The target is cytochrome c-554 from Reinekea: MKRKQTLFLCLGAALITTALAGDFDREIKARQSFMQVLAYNNGLLANMVRGKVPYDAELAQTAALNLKLAAQMNMSSVWVVGSDMSVAGNDTKTKPELWSTWPKAGSYLTDLGNASALLDGVAGMGLEQMKAAFSDVGKACSACHKDFRAK

The starting design is a 69-residue minibinder: MTPEEFEEALKEFEEDYEKEPSDQFLWMDLNDYALELEEKAKSGDPEYIELYKRMDKLADKAFEKVLAK

Predicted structure:
């Protein structure tokens, strides 16, 4: 690929590179797959917290550890600027505002990391201890989706 | 969130459910919103209690669809 910043930068023939709908398919799929791992483990805990299945301390501890480990993954490479719905269309629900307000999106990821670490410390201790710590995990998930995921 | 905001979210979740009932992300959001509504409903406010019942029921339906997939 020819280098775009050759000494021709003063001429009107600008090299305009526009993102195409498929340009970030692998990154979009990777982050969606990552979110499914989070959602599965979140759901195991949520069903216990919501009283839909009995509390199981070993399963709760396993799911909480999985949330913490997943939240510690450095997934920065899949959040490519411009890989939102304004370019990729129906392939993603990520709003374009995520890029321009990244510190807010980043804070939700930090909140998730902190909340999941605390949850991991208590999830096996009993339902009430787990429920108290799980609240912040849910808030981090829903806050990010409310702000940055199209409905 | 206010009751009006929950009502709007619930209406949108109902539309999303009709489009793709087995969407695991929809189910996750329903779980999280139902838990927030449950907490708000502890105040005794009938608007939050009614919204909680509706959100919780849709979350259960979505869970059944996620399991069947």
């Amino acid at each position: 690929m020819k280098r775009k910043q050759t000494l021709f930068l003063c001429l009107g023939a600008a090299l305009i590179t526009t993102a195409l709908a498929g340009d970030f398919d692998r990154e979009i799929k990777a982050r969606q797959s990552f979110m499914q791992v989070l959602a599965y483990n979140n759901g195991l805990l949520a069903n216990m917290v919501r009283g839909k299945v009995p509390y199981d301390a070993e399963l709760a501890q396993t799911a909480a550890l999985n949330l913490k480990l997943a939240a510690q993954m450095n997934m920065s490479s899949v959040w490519v600027v411009g890989s939102d719905m304004s370019v990729a269309g129906n392939d993603t629900k990520t709003k374009p505002e995520l890029w321009s307000t990244w510190p807010k999106a980043g804070s939700y990821l930090t909140d998730l990391g902190n909340a999941s670490a605390l949850l991991d410390g208590v999830a096996g201790m009993g339902l009430e201890q787990m429920k108290a710590a799980f609240s912040d995990v849910g808030k981090a998930c829903s806050a990010c989706h409310k702000d940055f995921r199209a409905k | 969130m206010t009751p009006e905001e929950f009502e709007e979210a619930l209406k949108e979740f109902e539309e999303d459910y009709e489009k793709e009932p087995s969407d695991q992300f929809l189910w996750m959001d329903l779980n999280d919103y139902a838990l927030e509504l449950e907490e708000k409903a502890k105040s005794g406010d009938p608007e939050y209690i009614e919204l909680y019942k509706r959100m919780d029921k849709l979350a259960d339906k979505a869970f059944e669809k996620v399991l069947a997939k």

The site is largely helical. On the target, A39, G43, A46 and G138 offer small, exposed surfaces, V49 and F134 are hydrophobic, and R50, K52, K93, K131, R149 and K151 supply positive charge. The binder meets this surface mainly through helix 2, with support from helices 1 and 3. All structures and binding effects described here are computed rather than measured.

## Design 1: D16E

Binder D16, in helix 1, only grazes target K151. With the swap to glutamate, computed binding goes up sharply, and this design becomes the current lead. E16 rests against that lysine, probably because the longer acid reaches it more easily. Elsewhere, binder D29 gains contact with target S142 and H145, and binder D32 hydrogen-bonds to the backbone of target K139.

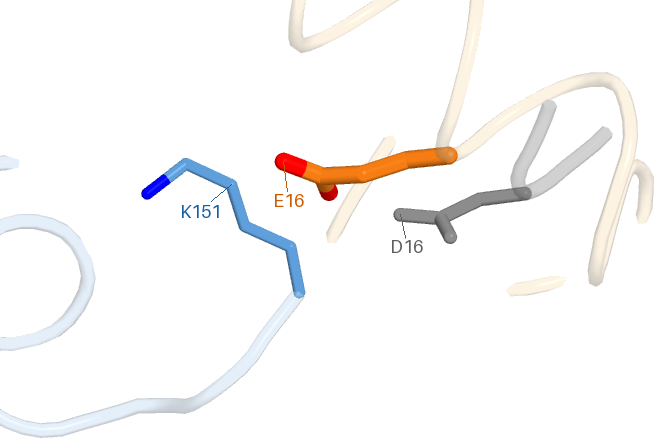
D16E beside target K151, with the old side chain gray, the new one orange and target residues blue. Only one of the repeated predictions is pictured each time, with dashes for its possible hydrogen bonds; the text follows the consensus of the predictions, so the two can differ.

## Design 2: M28W

Tryptophan replaces binder M28, which sits in helix 2 against target A39, N42 and C141. The swap is expected to hurt badly and is dropped. The ring adds target L38 to these contacts, but binder E16, E20 and F25 lose their contacts with target K151, K93 and A39, respectively. Its bulk may shift the binder on the site.

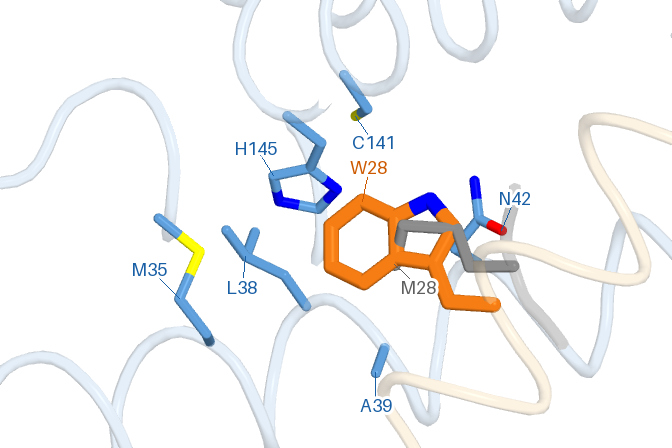
M28W among target L38, A39, N42 and C141.

## Design 3: Q24H and F63V

Binder Q24, in helix 2, hydrogen-bonds to target Q36 and touches A39, while binder F63, in helix 3, lies against target N47. Together the swaps are computed to be strongly unfavorable. H24 touches Q36 without the hydrogen bond, V63 scarcely reaches N47, and the salt bridge from binder E20 to target K93 disappears. Neither swap can be blamed alone, and neither is kept.

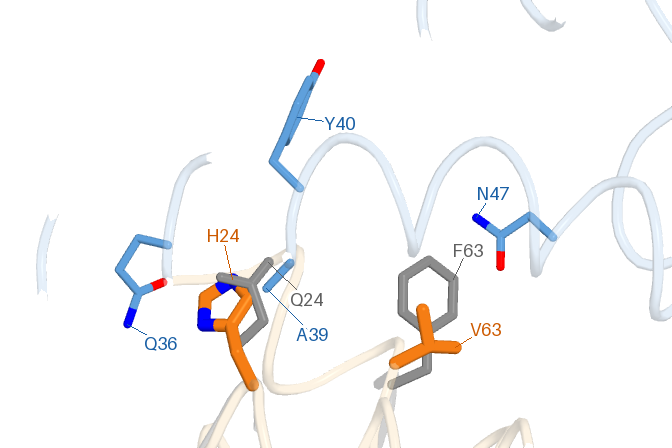
Q24H and F63V with target Q36, A39, Y40 and N47.

## Design 4: F63N

Binder F63, resting on target N47, now becomes asparagine. This is expected to help, and it joins the current lead. N63 hydrogen-bonds to N47, suggesting that the target's amide is better served by a polar partner than by an aromatic ring.

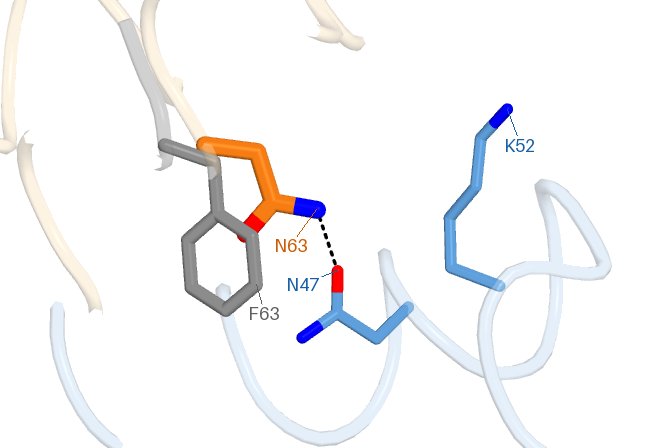
F63N near target N47 and K52.

## Design 5: A9L

Binder A9, in helix 1, has no persistent contact with the target. Leucine leaves computed binding essentially unchanged and is not adopted. It finds no partner either, presumably because it lies away from the interface.

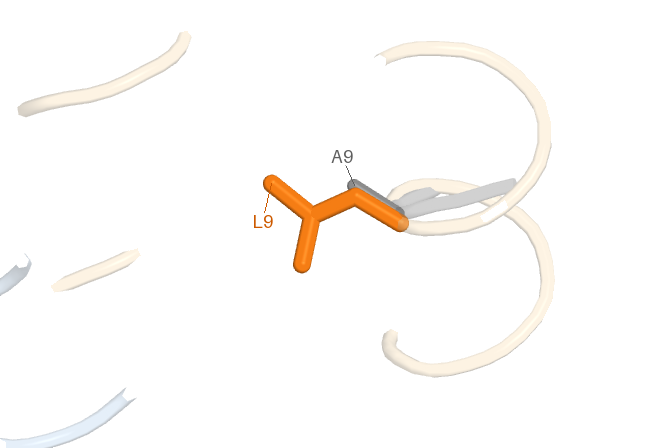
A9L, with no target residue close enough to draw.

## Design 6: D23E and E38D

Binder D23, in a loop, forms salt bridges with target K93 and R149, and binder E38, in helix 2, pairs with target K131. Computed binding goes down with these swaps, so the current lead stands. E23 merely brushes target Q36 and R149, D38 loses its partner, and binder E20 loses target K93. Since charge is conserved, side-chain length seems to matter at one or both positions.

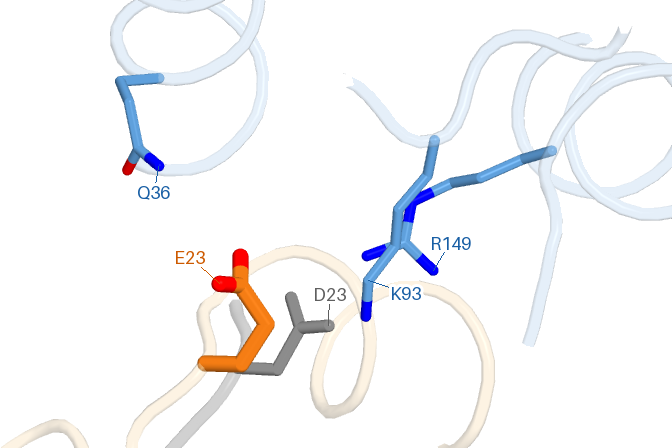
D23E with target Q36, K93 and R149.

## Design 7: D29Q

Binder D29, in helix 2, touches target S142 and hydrogen-bonds to H145. Glutamine is computed to be highly unfavorable and is discarded. It makes only glancing contact with target R149, and despite new contacts elsewhere, binder E20 and D23 lose their salt bridges. The short acid may help hold the neighboring loop in place.

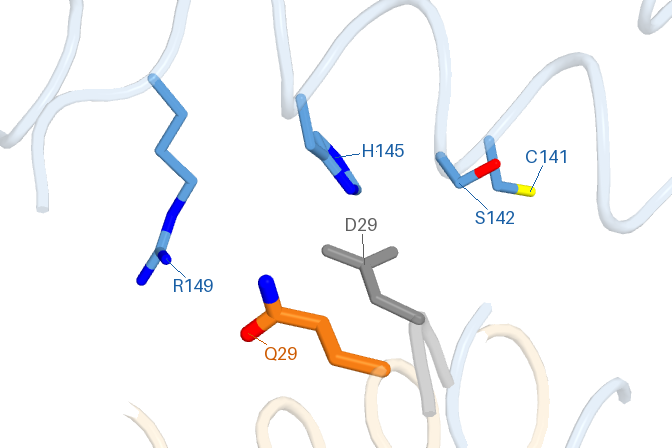
D29Q near target S142, H145 and R149.

## Design 8: L35F

Binder L35, in helix 2, nestles against target V49, R50 and F134. Phenylalanine is expected to hurt, and leucine stays. The ring keeps target V49 but trades R50 and F134 for K131 and S135, which suggests that it fits the hydrophobic patch less well.

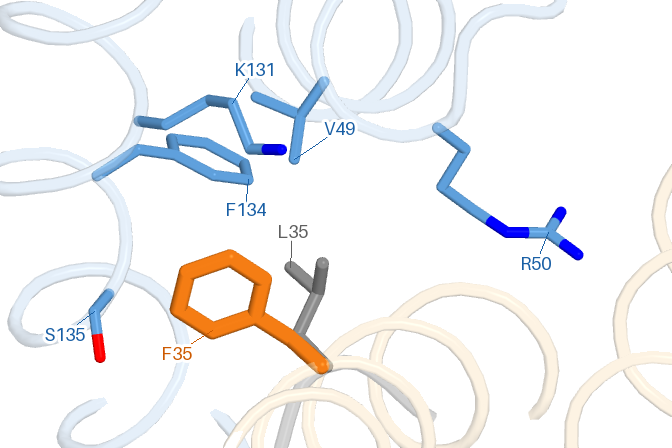
L35F among target V49, R50, K131, F134 and S135.

## Design 9: A59Q

Binder A59, in helix 3, lightly touches target R50. Computed binding goes down steeply with glutamine, which is rejected. Q59 presses against R50, but binder D56 loses its backbone hydrogen bond with that arginine, and binder W27 leaves target N47. The larger side chain probably crowds the existing arrangement.

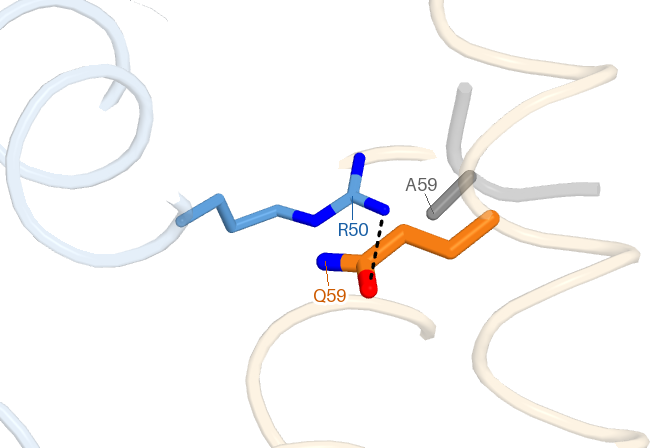
A59Q beside target R50.

## Design 10: Y33F

This swap removes the hydroxyl from binder Y33, which leans on target S142 from helix 2. It is computed to be about neutral, and tyrosine remains. F33 keeps the contact, while binder E12 gains a salt bridge to target K151. The hydroxyl appears dispensable.

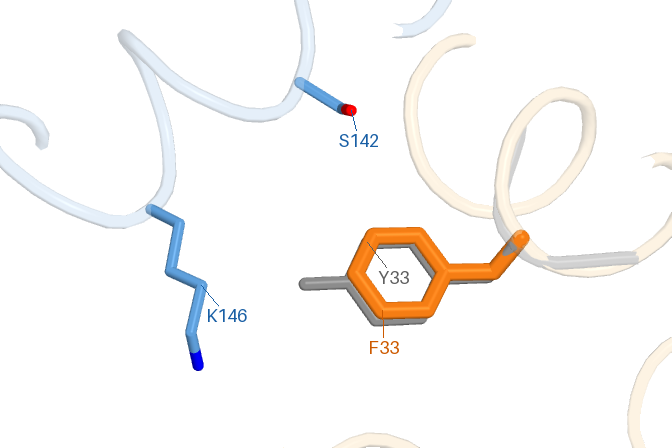
Y33F near target S142 and K146.

## Design 11: W27F and D32E

In helix 2, binder W27 covers target G43 and N47. Binder D32 lies against target G138, K139 and S142, hydrogen-bonding to S142 and the K139 backbone. The combined swaps are computed to be unfavorable and are set aside. F27 only skims the target, and E32 keeps its neighbors but loses the hydrogen bonds. The smaller ring, the longer acid or both could be responsible.

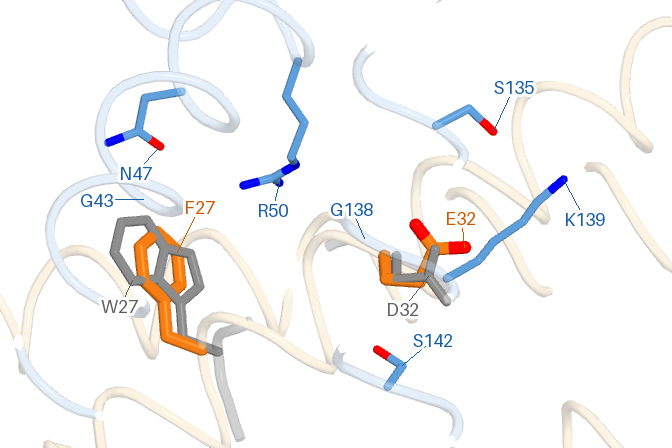
W27F and D32E with target G43, N47, G138, K139 and S142.

## Design 12: E16K

Binder E16 forms a salt bridge with target K151 in the current lead. Reversing its charge is expected to hurt greatly, so glutamate is retained. K16 sits near target K93 and R149, and binder E20 and D23 lose their salt bridges there. Repulsion between positive charges is the likely cause.

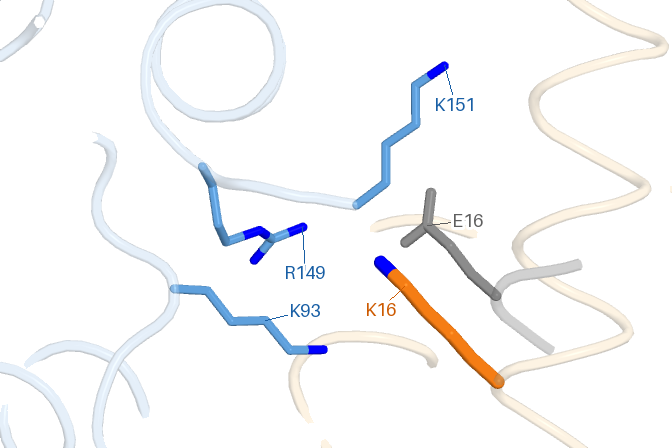
E16K with target K93, R149 and K151.

## Design 13: D23N

Binder D23, paired with target K93 and R149, becomes a neutral amide of similar size. Computed binding goes down markedly, and the swap is dropped. N23 hardly engages either partner, which points to the negative charge as the important feature.

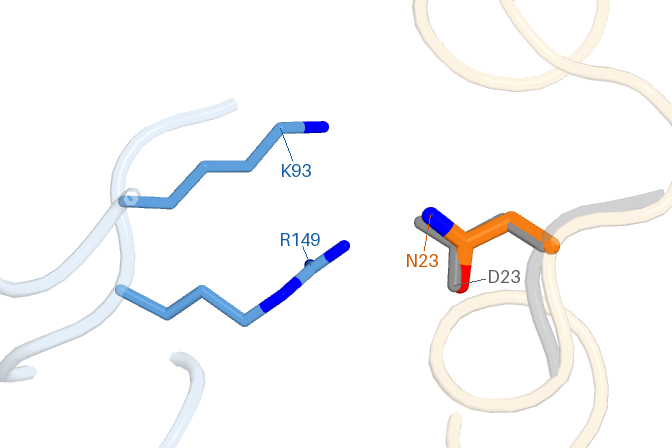
D23N beside target K93 and R149.

## Design 14: A34V and V66I

Neither binder A34, in helix 2, nor V66, in helix 3, contacts the target consistently. The paired swaps are computed to be favorable, and both enter the current lead. V34 now meets target R50, while I66 still has no partner. Binder Q24 loses its hydrogen bond to target Q36 and its close contact with A39. Added packing against the arginine may explain the gain, but neither swap is tested alone.

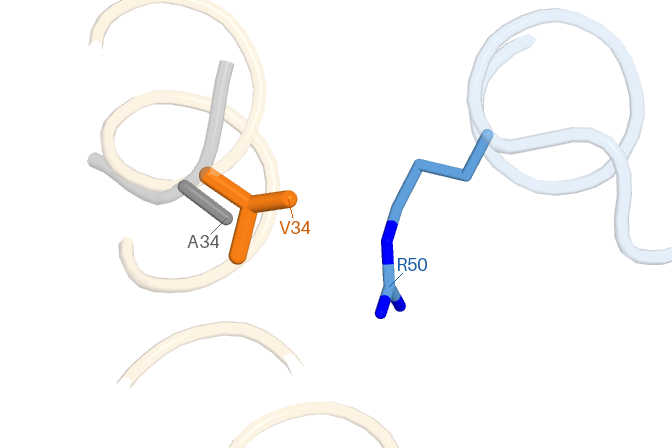
A34V beside target R50.

## Design 15: D56S

Binder D56, in helix 3, forms salt bridges with target R50 and K52 and a backbone hydrogen bond with R50. Serine is expected to make little difference and is not adopted. S56 retains only faint contact with R50, so the contacts do not explain this tolerance.

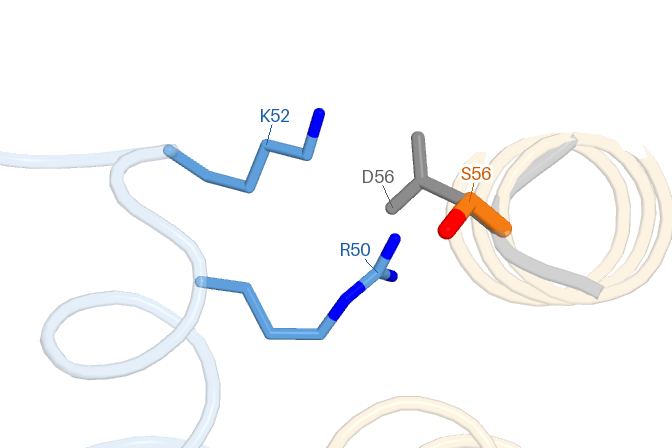
D56S near target R50 and K52.

## Design 16: Q24T

In the current lead, binder Q24 only brushes target Q36 and A39. Computed binding holds roughly steady with threonine, and glutamine stays. T24 touches the same residues just as lightly, so there is probably little to lose.

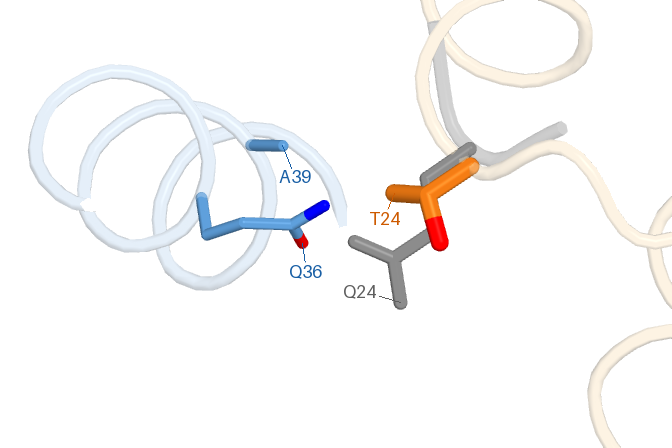
Q24T with target Q36 and A39.

## Design 17: N31H

Binder N31, in helix 2, lies against target A46 and R50 and hydrogen-bonds to the latter. Histidine is computed to be strongly unfavorable and is rejected. H31 preserves those contacts and binder Q24 regains its own, but binder W27 loses target N47, binder V34 loses target R50, and binder D56 loses its backbone hydrogen bond. The ring may fit only by displacing its neighbors.

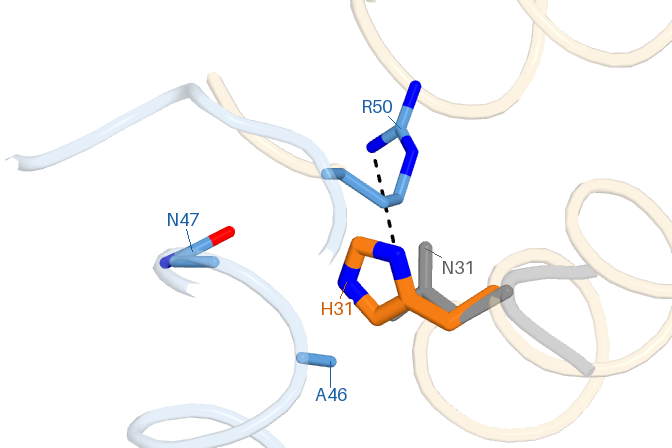
N31H among target A46, N47 and R50.

## The final design and what the predictions favor

The best design carries D16E, A34V, F63N and V66I: MTPEEFEEALKEFEEEYEKEPSDQFLWMDLNDYVLELEEKAKSGDPEYIELYKRMDKLADKANEKILAK

Its computed binding is far better than that of the start, and its interface is predicted with confidence.

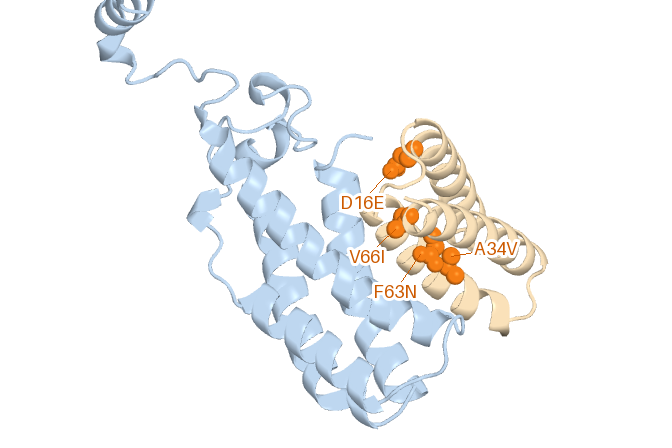
The final complex, with the target pale blue, the binder pale orange and side chains that differ from the start as orange spheres.

The predictions favor acidic binder residues facing target K93, R149 and K151: glutamate at 16, aspartate at 23 and probably E20, which is never varied. Helix 2 carries the center of the interface, where the preference is for methionine at 28, leucine at 35 and short polar side chains at D29 and N31. Binder W27, D32 and E38 also look worth keeping, as does V34 with I66, though that evidence comes from paired swaps. Asparagine is favored at binder position 63, although its hydrogen bond is not among the final design's contacts. Positions 9, 33 and 56 tolerate the swaps tried, and 24 accepts threonine.

The predictions disfavor positive charge at binder position 16, loss of charge at 23 or 29, and extra bulk at 28, 31, 35 or 59. On this target, a larger side chain can keep or add contacts of its own while costing others across the interface.